Minibinder design against a Eubacteriales CBS domain protein

Target, a CBS domain protein from Eubacteriales: MNALFLLTSKSDVAYLYDHNDIRQGLARMRIHHYTAIPVITAAGDYVGCISEGDFLWALIDRKDELPDLTIRDLIRPDFNRAAHIDITMETLLERVKVQNFVPITDDRNKFIGIITRKDVICYFQQRYEKEAIEDTKPLAVG

Starting binder, 64 residues: MFSFISKSKFSQIIIELLIEAFEIVKKIRKASKSDSDKKKILKEKLDEIIEELIEVYEEYERNQ

Co-folded model of the target and the binder:
């Protein structure tokens, strides 16, 4: 079963551009209170994610370079890889065990949005509550 | 008994300190050679912020 119905569209998601400088990145994370945020190119291609820890490591290890760095310079490979638009619910459940959100891309690697662990949990919680209050056959006494 | 500080509060503190640290780094870069006393004060402030960042981040790690 395709899990795309849980998508939070790109238009409703805060993200950074890979060409943003460090100040721009920090300012955007502050406004949205994010611990991690998706990063895309100006053309909309998914690049990766960046976390508060990535900024901290850059400050500790590269402070003299910091005013010259871009968000692209901080991206770790393989951190929070995107899933394809055709993601199944089975694959999504495995991903949200270890990731707070899963970035979603199309066939051209364009970022189209995210699926969050919260929305997955809420979906199954609602479904469980519906099944728990679904009509049961009345017990016939007779 | 632990004081419950949500992960969002740790994140807010960390991001504010990172912003402050970044602004100090920029000020140090901009300061002229004739402002050596100003650079010293800024470097000392930066060191204090980095120490605080490490402490807050370690506390954040303990609460995961």
């Amino acid at each position: 079963m395709n899990a795309l119905f849980l998508l939070t569209s790109k238009s409703d998601v805060a993200y950074l551009y890979d060409h943003n400088d460090i100040r721009q990145g920090l300012a955007r994370m502050r406004i949205h209170h994010y611990t991690a945020i998706p990063v895309i190119t100006a053309a909309g291609d998914y690049v990766g994610c960046i976390s508060e820890g990535d900024f901290l490591w850059a400050l500790i290890d590269r402070k003299d370079e910091l005013p010259d760095l871009t968000i692209r310079d901080l991206i770790r490979p393989d951190f929070n890889r995107a899933a394809h638009i055709d993601i199944t619910m089975e694959t999504l459940l495995e991903r949200v065990k270890v990731q707070n959100f899963v970035p979603i891309t199309d066939d051209r690697n364009k970022f189209i949005g995210i699926i969050t662990r919260k929305d997955v949990i809420c979906y199954f919680q609602q479904r469980y509550e519906k099944e728990a209050i679904e009509d049961t056959k009345p017990l016939a006494v007779g | 008994m632990f004081s419950f500080i949500s992960k969002s509060k740790f994140s807010q503190i960390i991001i504010e300190l990172l912003i402050e640290a970044f602004e100090i780094v920029k000020k140090i870069r901009k300061a002229s050679k004739s402002d050596s006393d100003k650079k010293k004060i800024l470097k000392e402030k930066l060191d204090e912020i980095i120490e605080e960042l490490i402490e807050v981040y370690e506390e954040y790690e303990r609460n995961q």

The site is mostly helical. It includes the target's hydrophobic Ile22, Leu26, Phe55, Leu56, Leu59, Leu66 and Pro67, its charged Arg23, Arg30, Glu52, Lys63 and Asp68, and a loop around its His32 and Thr35. The starting binder lays its first helix across this surface, from Ser11 to Arg29, and its second helix adds Ile50, Leu53 and Tyr57. All structures and effects described here are model predictions, and none has been checked by experiment.

Each trial mutates the baseline, meaning the best design so far. Residues belong to the binder unless marked as the target's.

Trial 1 makes Glu16Tyr/Leu46Lys, and the binder is predicted to bind far worse. In the baseline, Glu16 forms a salt bridge with target Arg30, and Leu46, on the second helix, grazes target Lys63. The variant has no reliable docked structure. Removing a charge pair and putting lysine near another lysine could both be costly.

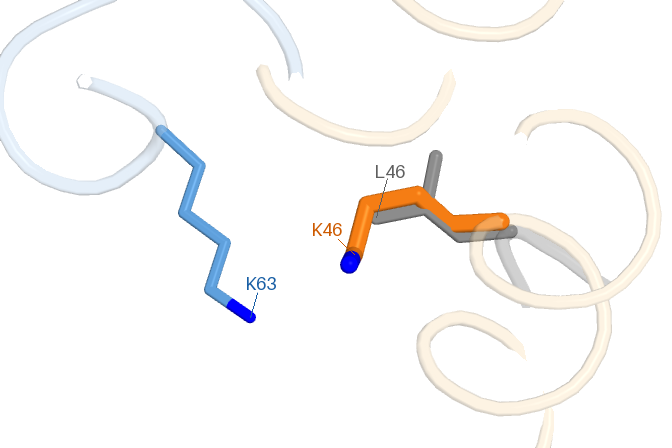
Leu46Lys beside target Lys63, with the old side chain in gray, the new one in orange and target residues in blue. Throughout, dashed lines are the polar contacts of just the one model drawn; the discussion ignores those that don't recur across predictions.

In trial 2, the modeled complex suggests that Ser11Tyr/Ile19Asp greatly loosens binding. Ser11 normally hydrogen bonds to target Glu52, while Ile19 rests on target Leu26 and Arg30. The variant cannot be placed with confidence. Tyrosine may be too large for the serine's spot, and aspartate brings a charge up to a leucine.

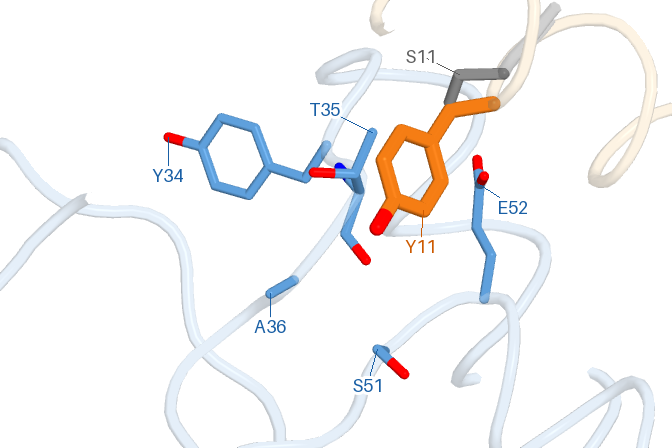
Ser11Tyr overlaid on the baseline pose, near target Tyr34, Thr35 and Glu52.

Trial 3 examines Phe2Tyr/Val25Ile, and the result is a predicted gain over the baseline. Position 2, in a loop, has no lasting target contact either way. Ile25 lies against target Lys63 and Pro67 as valine did, and its extra carbon plausibly fills that space better. Elsewhere, Leu18 reaches target Leu59, Ile19 reaches target Arg23, and Lys26 no longer sits near that arginine's like charge. Both mutations enter the baseline.

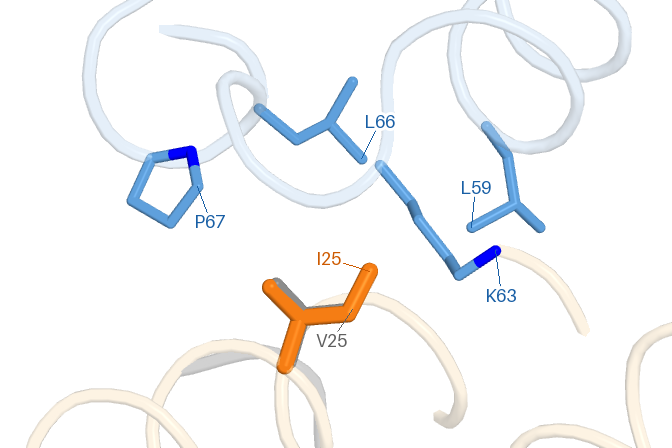
Val25Ile among target Leu59, Lys63, Leu66 and Pro67.

Trial 4, Ser11Glu/Leu46Phe, counts as a heavy loser for predicted binding. Glu11 gives up the hydrogen bond to target Glu52 and lies against target Thr35, possibly because the two acids repel. Phe46 gains packing against target Leu59 and Lys63, but Leu18 and Ile50 both lose hold of that leucine, and Lys26 is again near target Arg23. A new hydrophobic contact need not be a net gain.

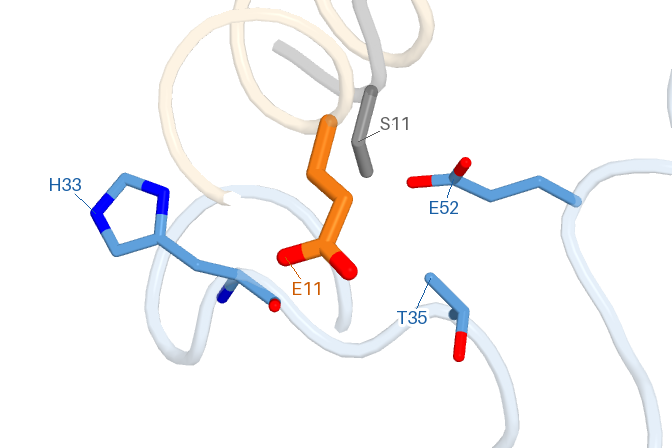
Ser11Glu with target His33, Thr35 and Glu52.

In trial 5, Gln12Lys/Ile25Met appears to leave the modeled binder much worse at binding. Gln12 only brushes target Arg30, where lysine would add a like charge. Methionine replaces the compact, branched Ile25 with a longer, flexible chain beside target Lys63 and Pro67. With no trustworthy pose, the two effects cannot be separated.

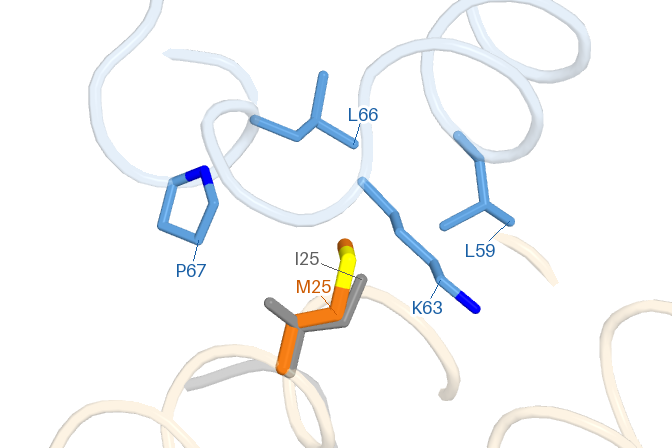
Ile25Met near target Lys63, Leu66 and Pro67.

The trial 6 variant, Ile15Met/Ile25Met, is predicted to perform far worse than the baseline. Ile15 sits against target Met29, Arg30 and Glu52, and this variant also lacks a dependable pose. Both mutations keep hydrophobic character, so shape may matter as much as greasiness. Met25 is common to this loss and the previous one, though it is not tested alone.

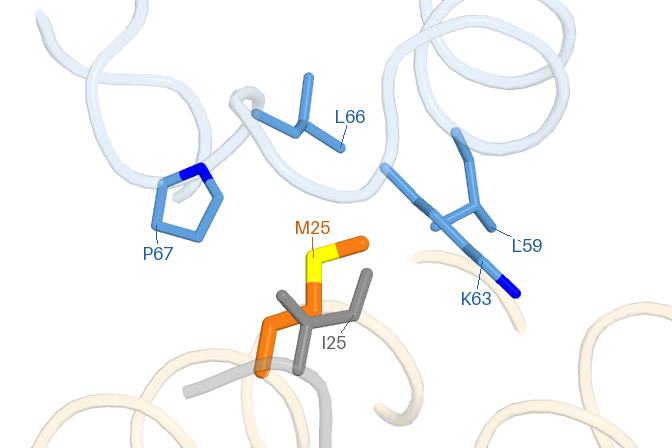
Ile25Met with target Leu59, Lys63 and Pro67.

Trial 7 introduces Ile15Lys/Leu18Ser/Ile19Asp/Ile25Glu, which makes predicted binding far weaker. All four hydrophobic residues face the target from the first helix, with Leu18 covering target Leu26, Phe55, Leu56 and Leu59. No credible complex emerges. Polar and charged replacements presumably pay to shed water while offering little to a nonpolar surface.

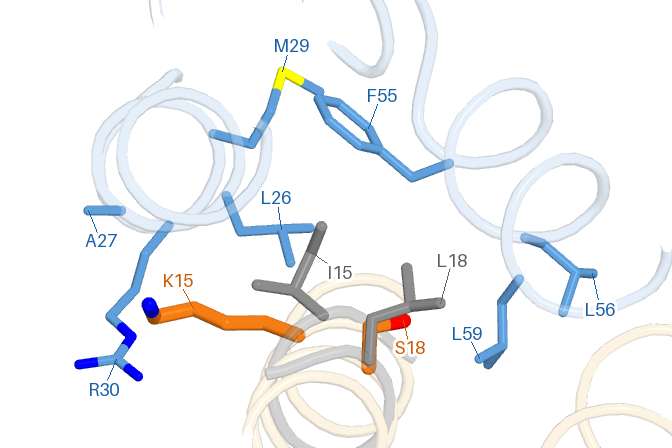
Leu18Ser and Ile15Lys overlaid on the baseline pose, facing target Leu26, Arg30, Phe55 and Leu56.

For trial 8, the model suggests that Ile25Trp/Arg29Met sharply loosens binding. In the baseline both residues touch target Pro67, and Arg29 forms a salt bridge with target Asp68. The variant's placement is uncertain. Methionine cannot keep that charge pair, and tryptophan may crowd the space that isoleucine occupies.

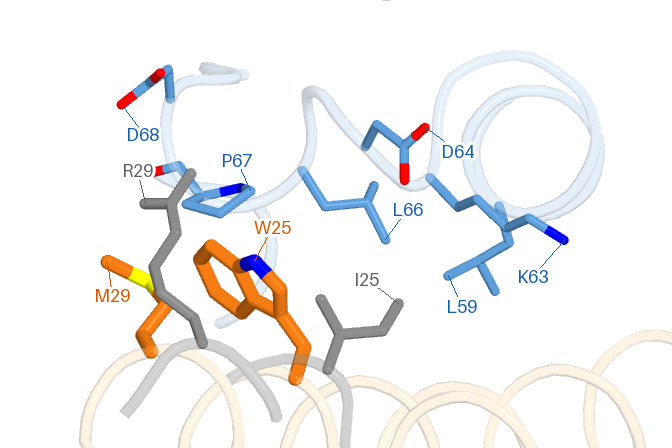
Ile25Trp and Arg29Met near target Lys63, Pro67 and Asp68.

Trial 9 looks at Glu16Arg/Phe22Gln/Ile54Met, and the result is a large predicted loss. Glu16 pairs with target Arg30, Phe22 nestles among target Ile22, Arg23, Leu66 and Pro67, and Ile54 meets target Ile60 from the second helix. The variant does not dock convincingly. Reversing the charge at 16 and putting an amide in the largely nonpolar niche at 22 are both plausible causes.

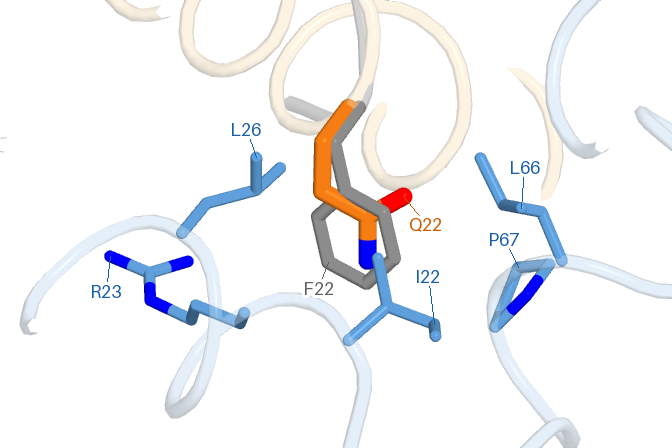
Phe22Gln among target Ile22, Arg23, Leu66 and Pro67.

Trial 10, Phe22Gln/Lys26Val/Leu53Ile, also rates as a heavy loser in the predictions. Lys26 has no consistent target contact, and Leu53 leans on target Leu56. No reliable pose is found. Losing hydrophobic packing at 22 would explain both this trial and the previous one, although the other mutations may contribute.

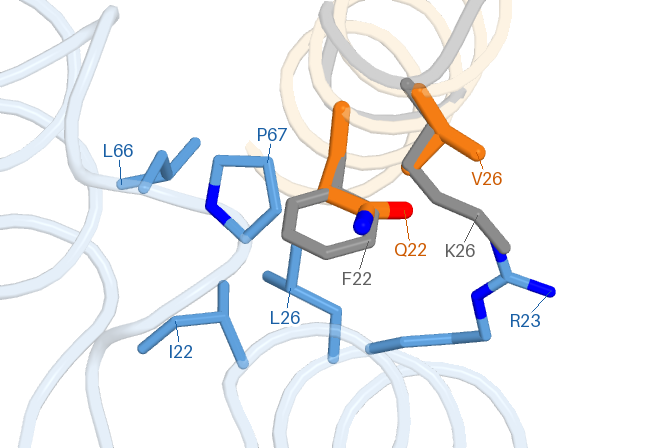
Phe22Gln and Lys26Val beside target Ile22, Arg23 and Pro67.

In trial 11, Ser11Leu/Phe22Tyr/Leu53Tyr/Tyr60Asn appears to leave the binder far worse at binding in the model. The variant's position on the target is unresolved. Leucine cannot make the Ser11 hydrogen bond to target Glu52, and the tyrosines add bulk and hydroxyl groups near target Ile22 and Leu56. Tyr60 has only a glancing contact with target Thr35 to lose.

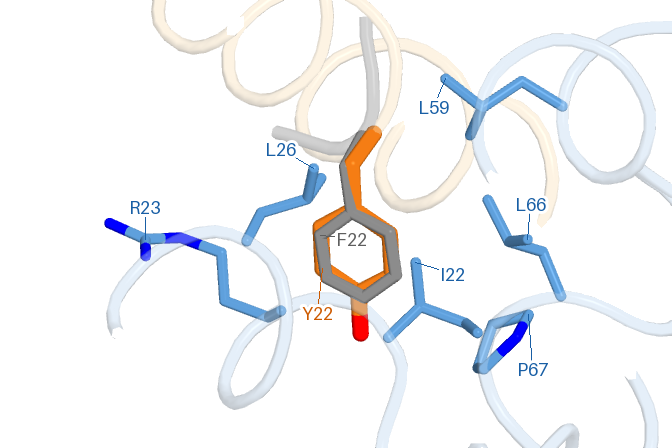
Phe22Tyr with target Ile22, Leu26, Leu66 and Pro67.

The trial 12 variant, Gln12Tyr/Arg29Tyr, is expected to perform far below the baseline. Tyr12 merely skims target His33. Tyr29 stays against target Pro67, but its link to target Asp68 is a hydrogen bond in place of the salt bridge, and Ile19 loses target Arg23. A neutral donor seems a poor substitute for the positive charge, though these modest shifts do not fully explain so large a drop.

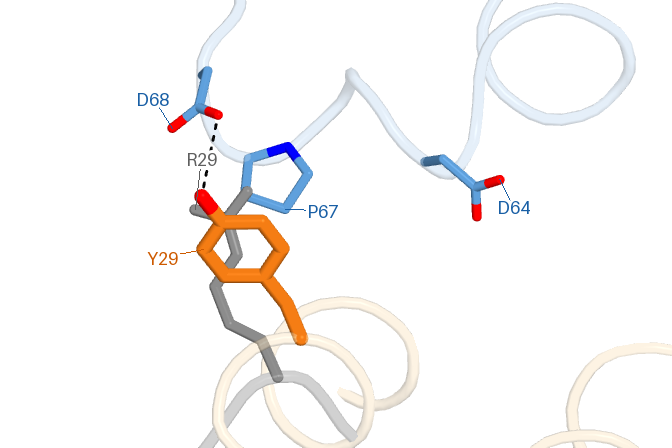
Arg29Tyr near target Asp64, Pro67 and Asp68.

Trial 13 makes Ser8Pro/Ile14Met/Ile15Val/Lys26Val, and predicted binding improves. Position 8 remains without a steady contact. Met14 reaches target Glu52 and Leu56, where the baseline's Ile14 has no stable partner, and the smaller Val15 keeps target Met29, Arg30 and Glu52. Val26 adds packing on target Pro67, so it is evidently tolerable despite its part in trial 10. The added nonpolar contact probably outweighs Leu18 leaving target Leu59 and Ile19 leaving target Arg23. All four mutations carry forward.

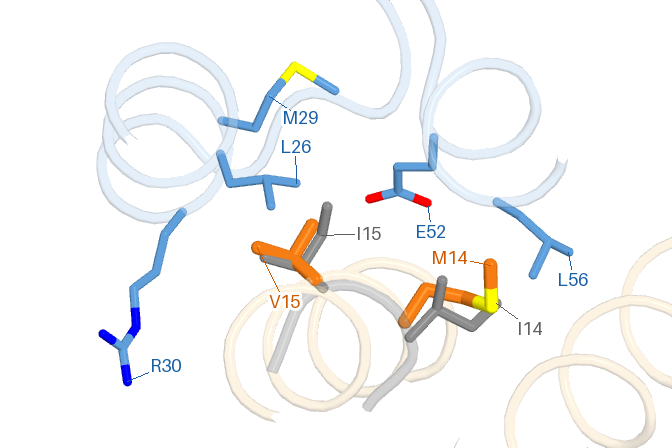
Ile15Val and Ile14Met against target Met29, Arg30, Glu52 and Leu56.

In trial 14, the modeled complex suggests that Glu16Lys/Leu18Glu/Ile25Leu/Ile50Leu loosens binding. Lys16 loses the salt bridge to target Arg30. Glu18 touches target Leu26 and Leu59 but gives up target Phe55 and Leu56, placing a charge on a greasy patch. Leu25 trades target Pro67 for Leu66, Arg29 also slips off that proline, and Leu50 hardly reaches target Leu59. The cost may be spread over several mutations.

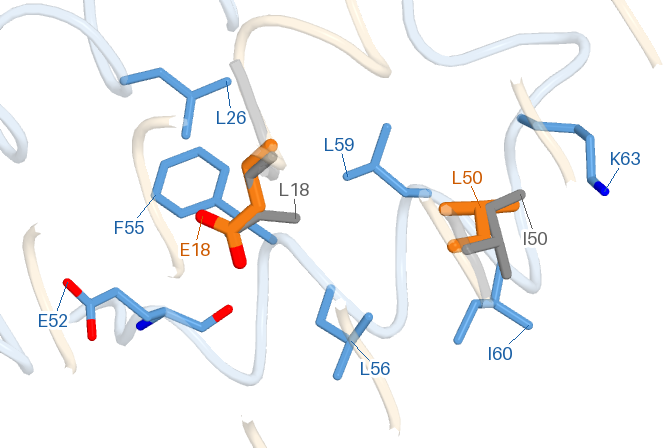
Leu18Glu and Ile50Leu around target Leu26, Phe55, Leu56 and Leu59.

Trial 15 examines Met1Leu/Arg29Leu, and the result is a predicted loss relative to the baseline. Position 1 has no persistent contact before or after. Leu29 still touches target Pro67 but loses both the salt bridge to target Asp68 and a hydrogen bond to the backbone of target Asp64. Phe22 and Ile25 come off the proline and Ala21 off target Leu59, while Gln12 and Leu18 gain contacts. The arginine likely anchors this end of the helix.

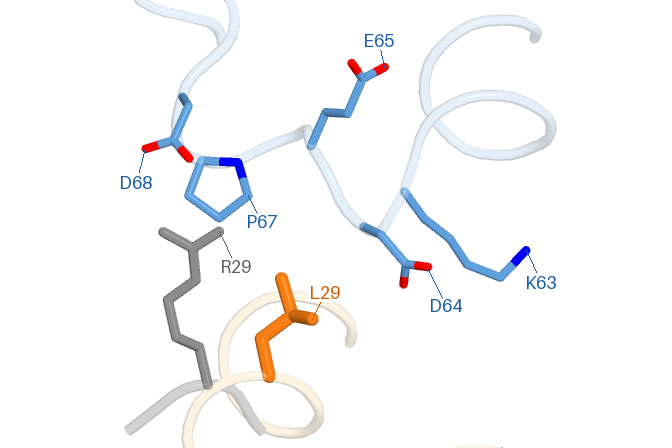
Arg29Leu beside target Asp64, Pro67 and Asp68.

Trial 16, Phe22Leu/Glu23Gln, counts as a winner for predicted binding. Leu22 keeps the ring's partners, target Ile22, Arg23, Leu66 and Pro67, so this niche does not appear to need an aromatic residue. Gln23 drops a salt bridge that Glu23 makes with target Arg23, and Leu18 loses target Leu56. These contacts do not explain the gain, though leucine may simply fit more comfortably. Both mutations join the baseline.

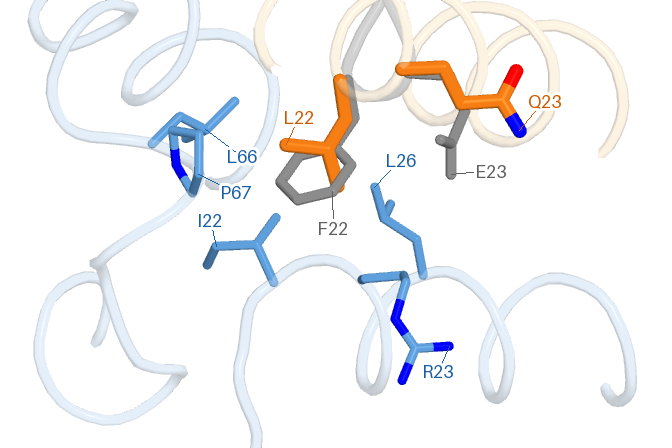
Phe22Leu and Glu23Gln with target Ile22, Arg23, Leu66 and Pro67.

In trial 17, Lys7Tyr/Gln12Ala/Ile19Thr appears to leave the modeled binder better at binding. Lys7 only rests on target Thr35. Tyr7 packs against target Tyr34, Thr35 and Glu52, and hydrogen bonds to target His32, Glu52 and the Tyr34 backbone. A ring tipped with a hydroxyl suits this polar loop and is the likeliest source of the gain, though it is not isolated. Position 12 has no steady contact either way, and Thr19 largely withdraws from target Leu26 and Arg30. Phe10 gains target Glu52, and Leu18 regains target Leu59. All three mutations are kept.

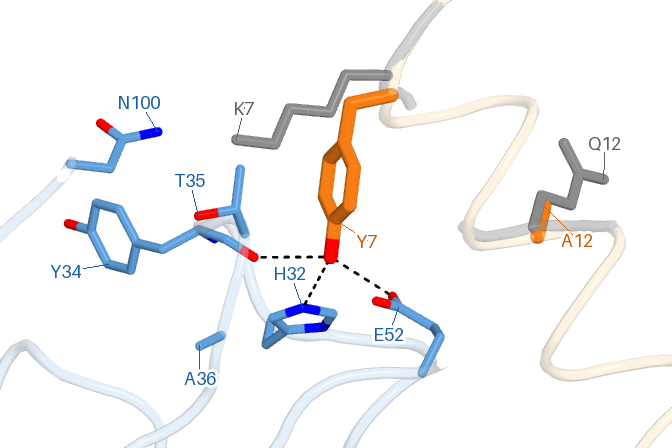
Lys7Tyr and Gln12Ala near target His32, Tyr34, Thr35 and Glu52.

The trial 18 variant, Leu18Gln/Arg29Leu/Ile54Met, is predicted to perform far worse than the baseline. No well-defined complex results. Glutamine makes position 18 polar where it covers target Leu26, Phe55 and Leu59, while leucine removes the Arg29 bonds to target Asp64 and Asp68. Both echo earlier losses, and the effect of changing Ile54 beside target Ile60 remains unknown.

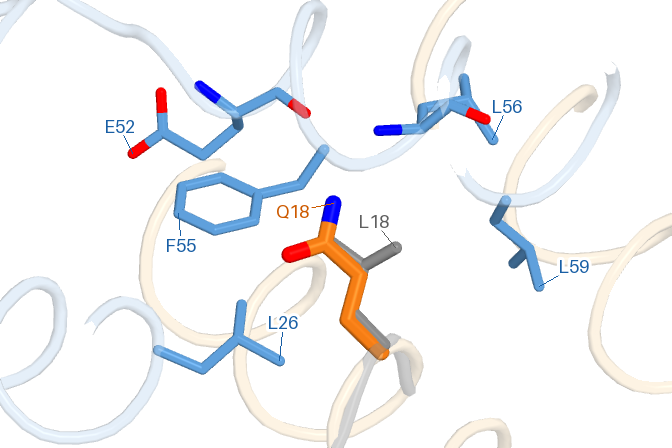
Leu18Gln overlaid on the baseline pose, facing target Leu26, Phe55 and Leu59.

Trial 19 introduces Leu22Trp/Ile50Phe/Leu53Tyr, which makes expected binding much weaker. The three aliphatic residues sit against target Ile22, Leu59 and Leu56 respectively, and the variant has no dependable pose. Three larger rings may overfill the interface and hold the helices away from the target.

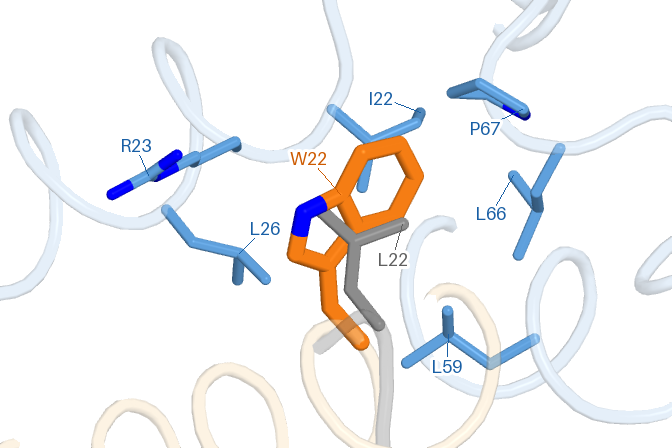
Leu22Trp among target Ile22, Arg23, Leu66 and Pro67.

The best design overall comes from trial 17 and also carries the mutations of trials 3, 13 and 16. It is predicted to bind far better than the starting binder, with a confidently modeled interface.

Final binder: MYSFISYPKFSAIMVELLTEALQIIVKIRKASKSDSDKKKILKEKLDEIIEELIEVYEEYERNQ

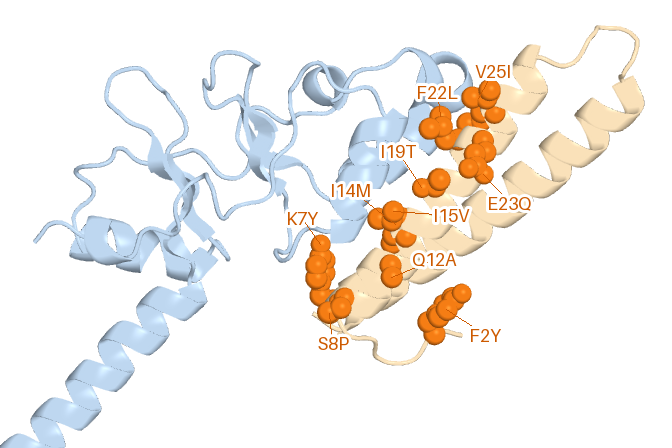
The final complex, with the target in pale blue, the binder in pale orange and side chains that differ from the start as orange spheres.

The predictions favor a first helix with a hydrophobic middle and polar anchors at both ends. At one end, Tyr7 engages the target's His32 to Thr35 loop, and a small Ser11 hydrogen bonds to target Glu52. At the other, Arg29 pairs with target Asp68 and the Asp64 backbone. Between them, the favored side chains are aliphatic and moderate in size: Met14 on target Leu56, Val15 on target Leu26 and Arg30, Leu18 on target Leu26, Phe55 and Leu59, and Leu22, Ile25 and Val26 around target Pro67. On the second helix, Ile50, Leu53, Ile54 and Tyr57 cover the target from Gly53 to Ile60.

The predictions argue against polar residues at 18 or 22, larger rings at 22, 25, 50 or 53, methionine at 25, and replacing Ser11 or Arg29. Every variant that replaces Glu16 also loses, although its salt bridge is not a steady feature of the final model. Position 19 tolerates threonine, while aspartate appears only in losing variants. Because every trial combines mutations, these preferences for individual positions remain inferences.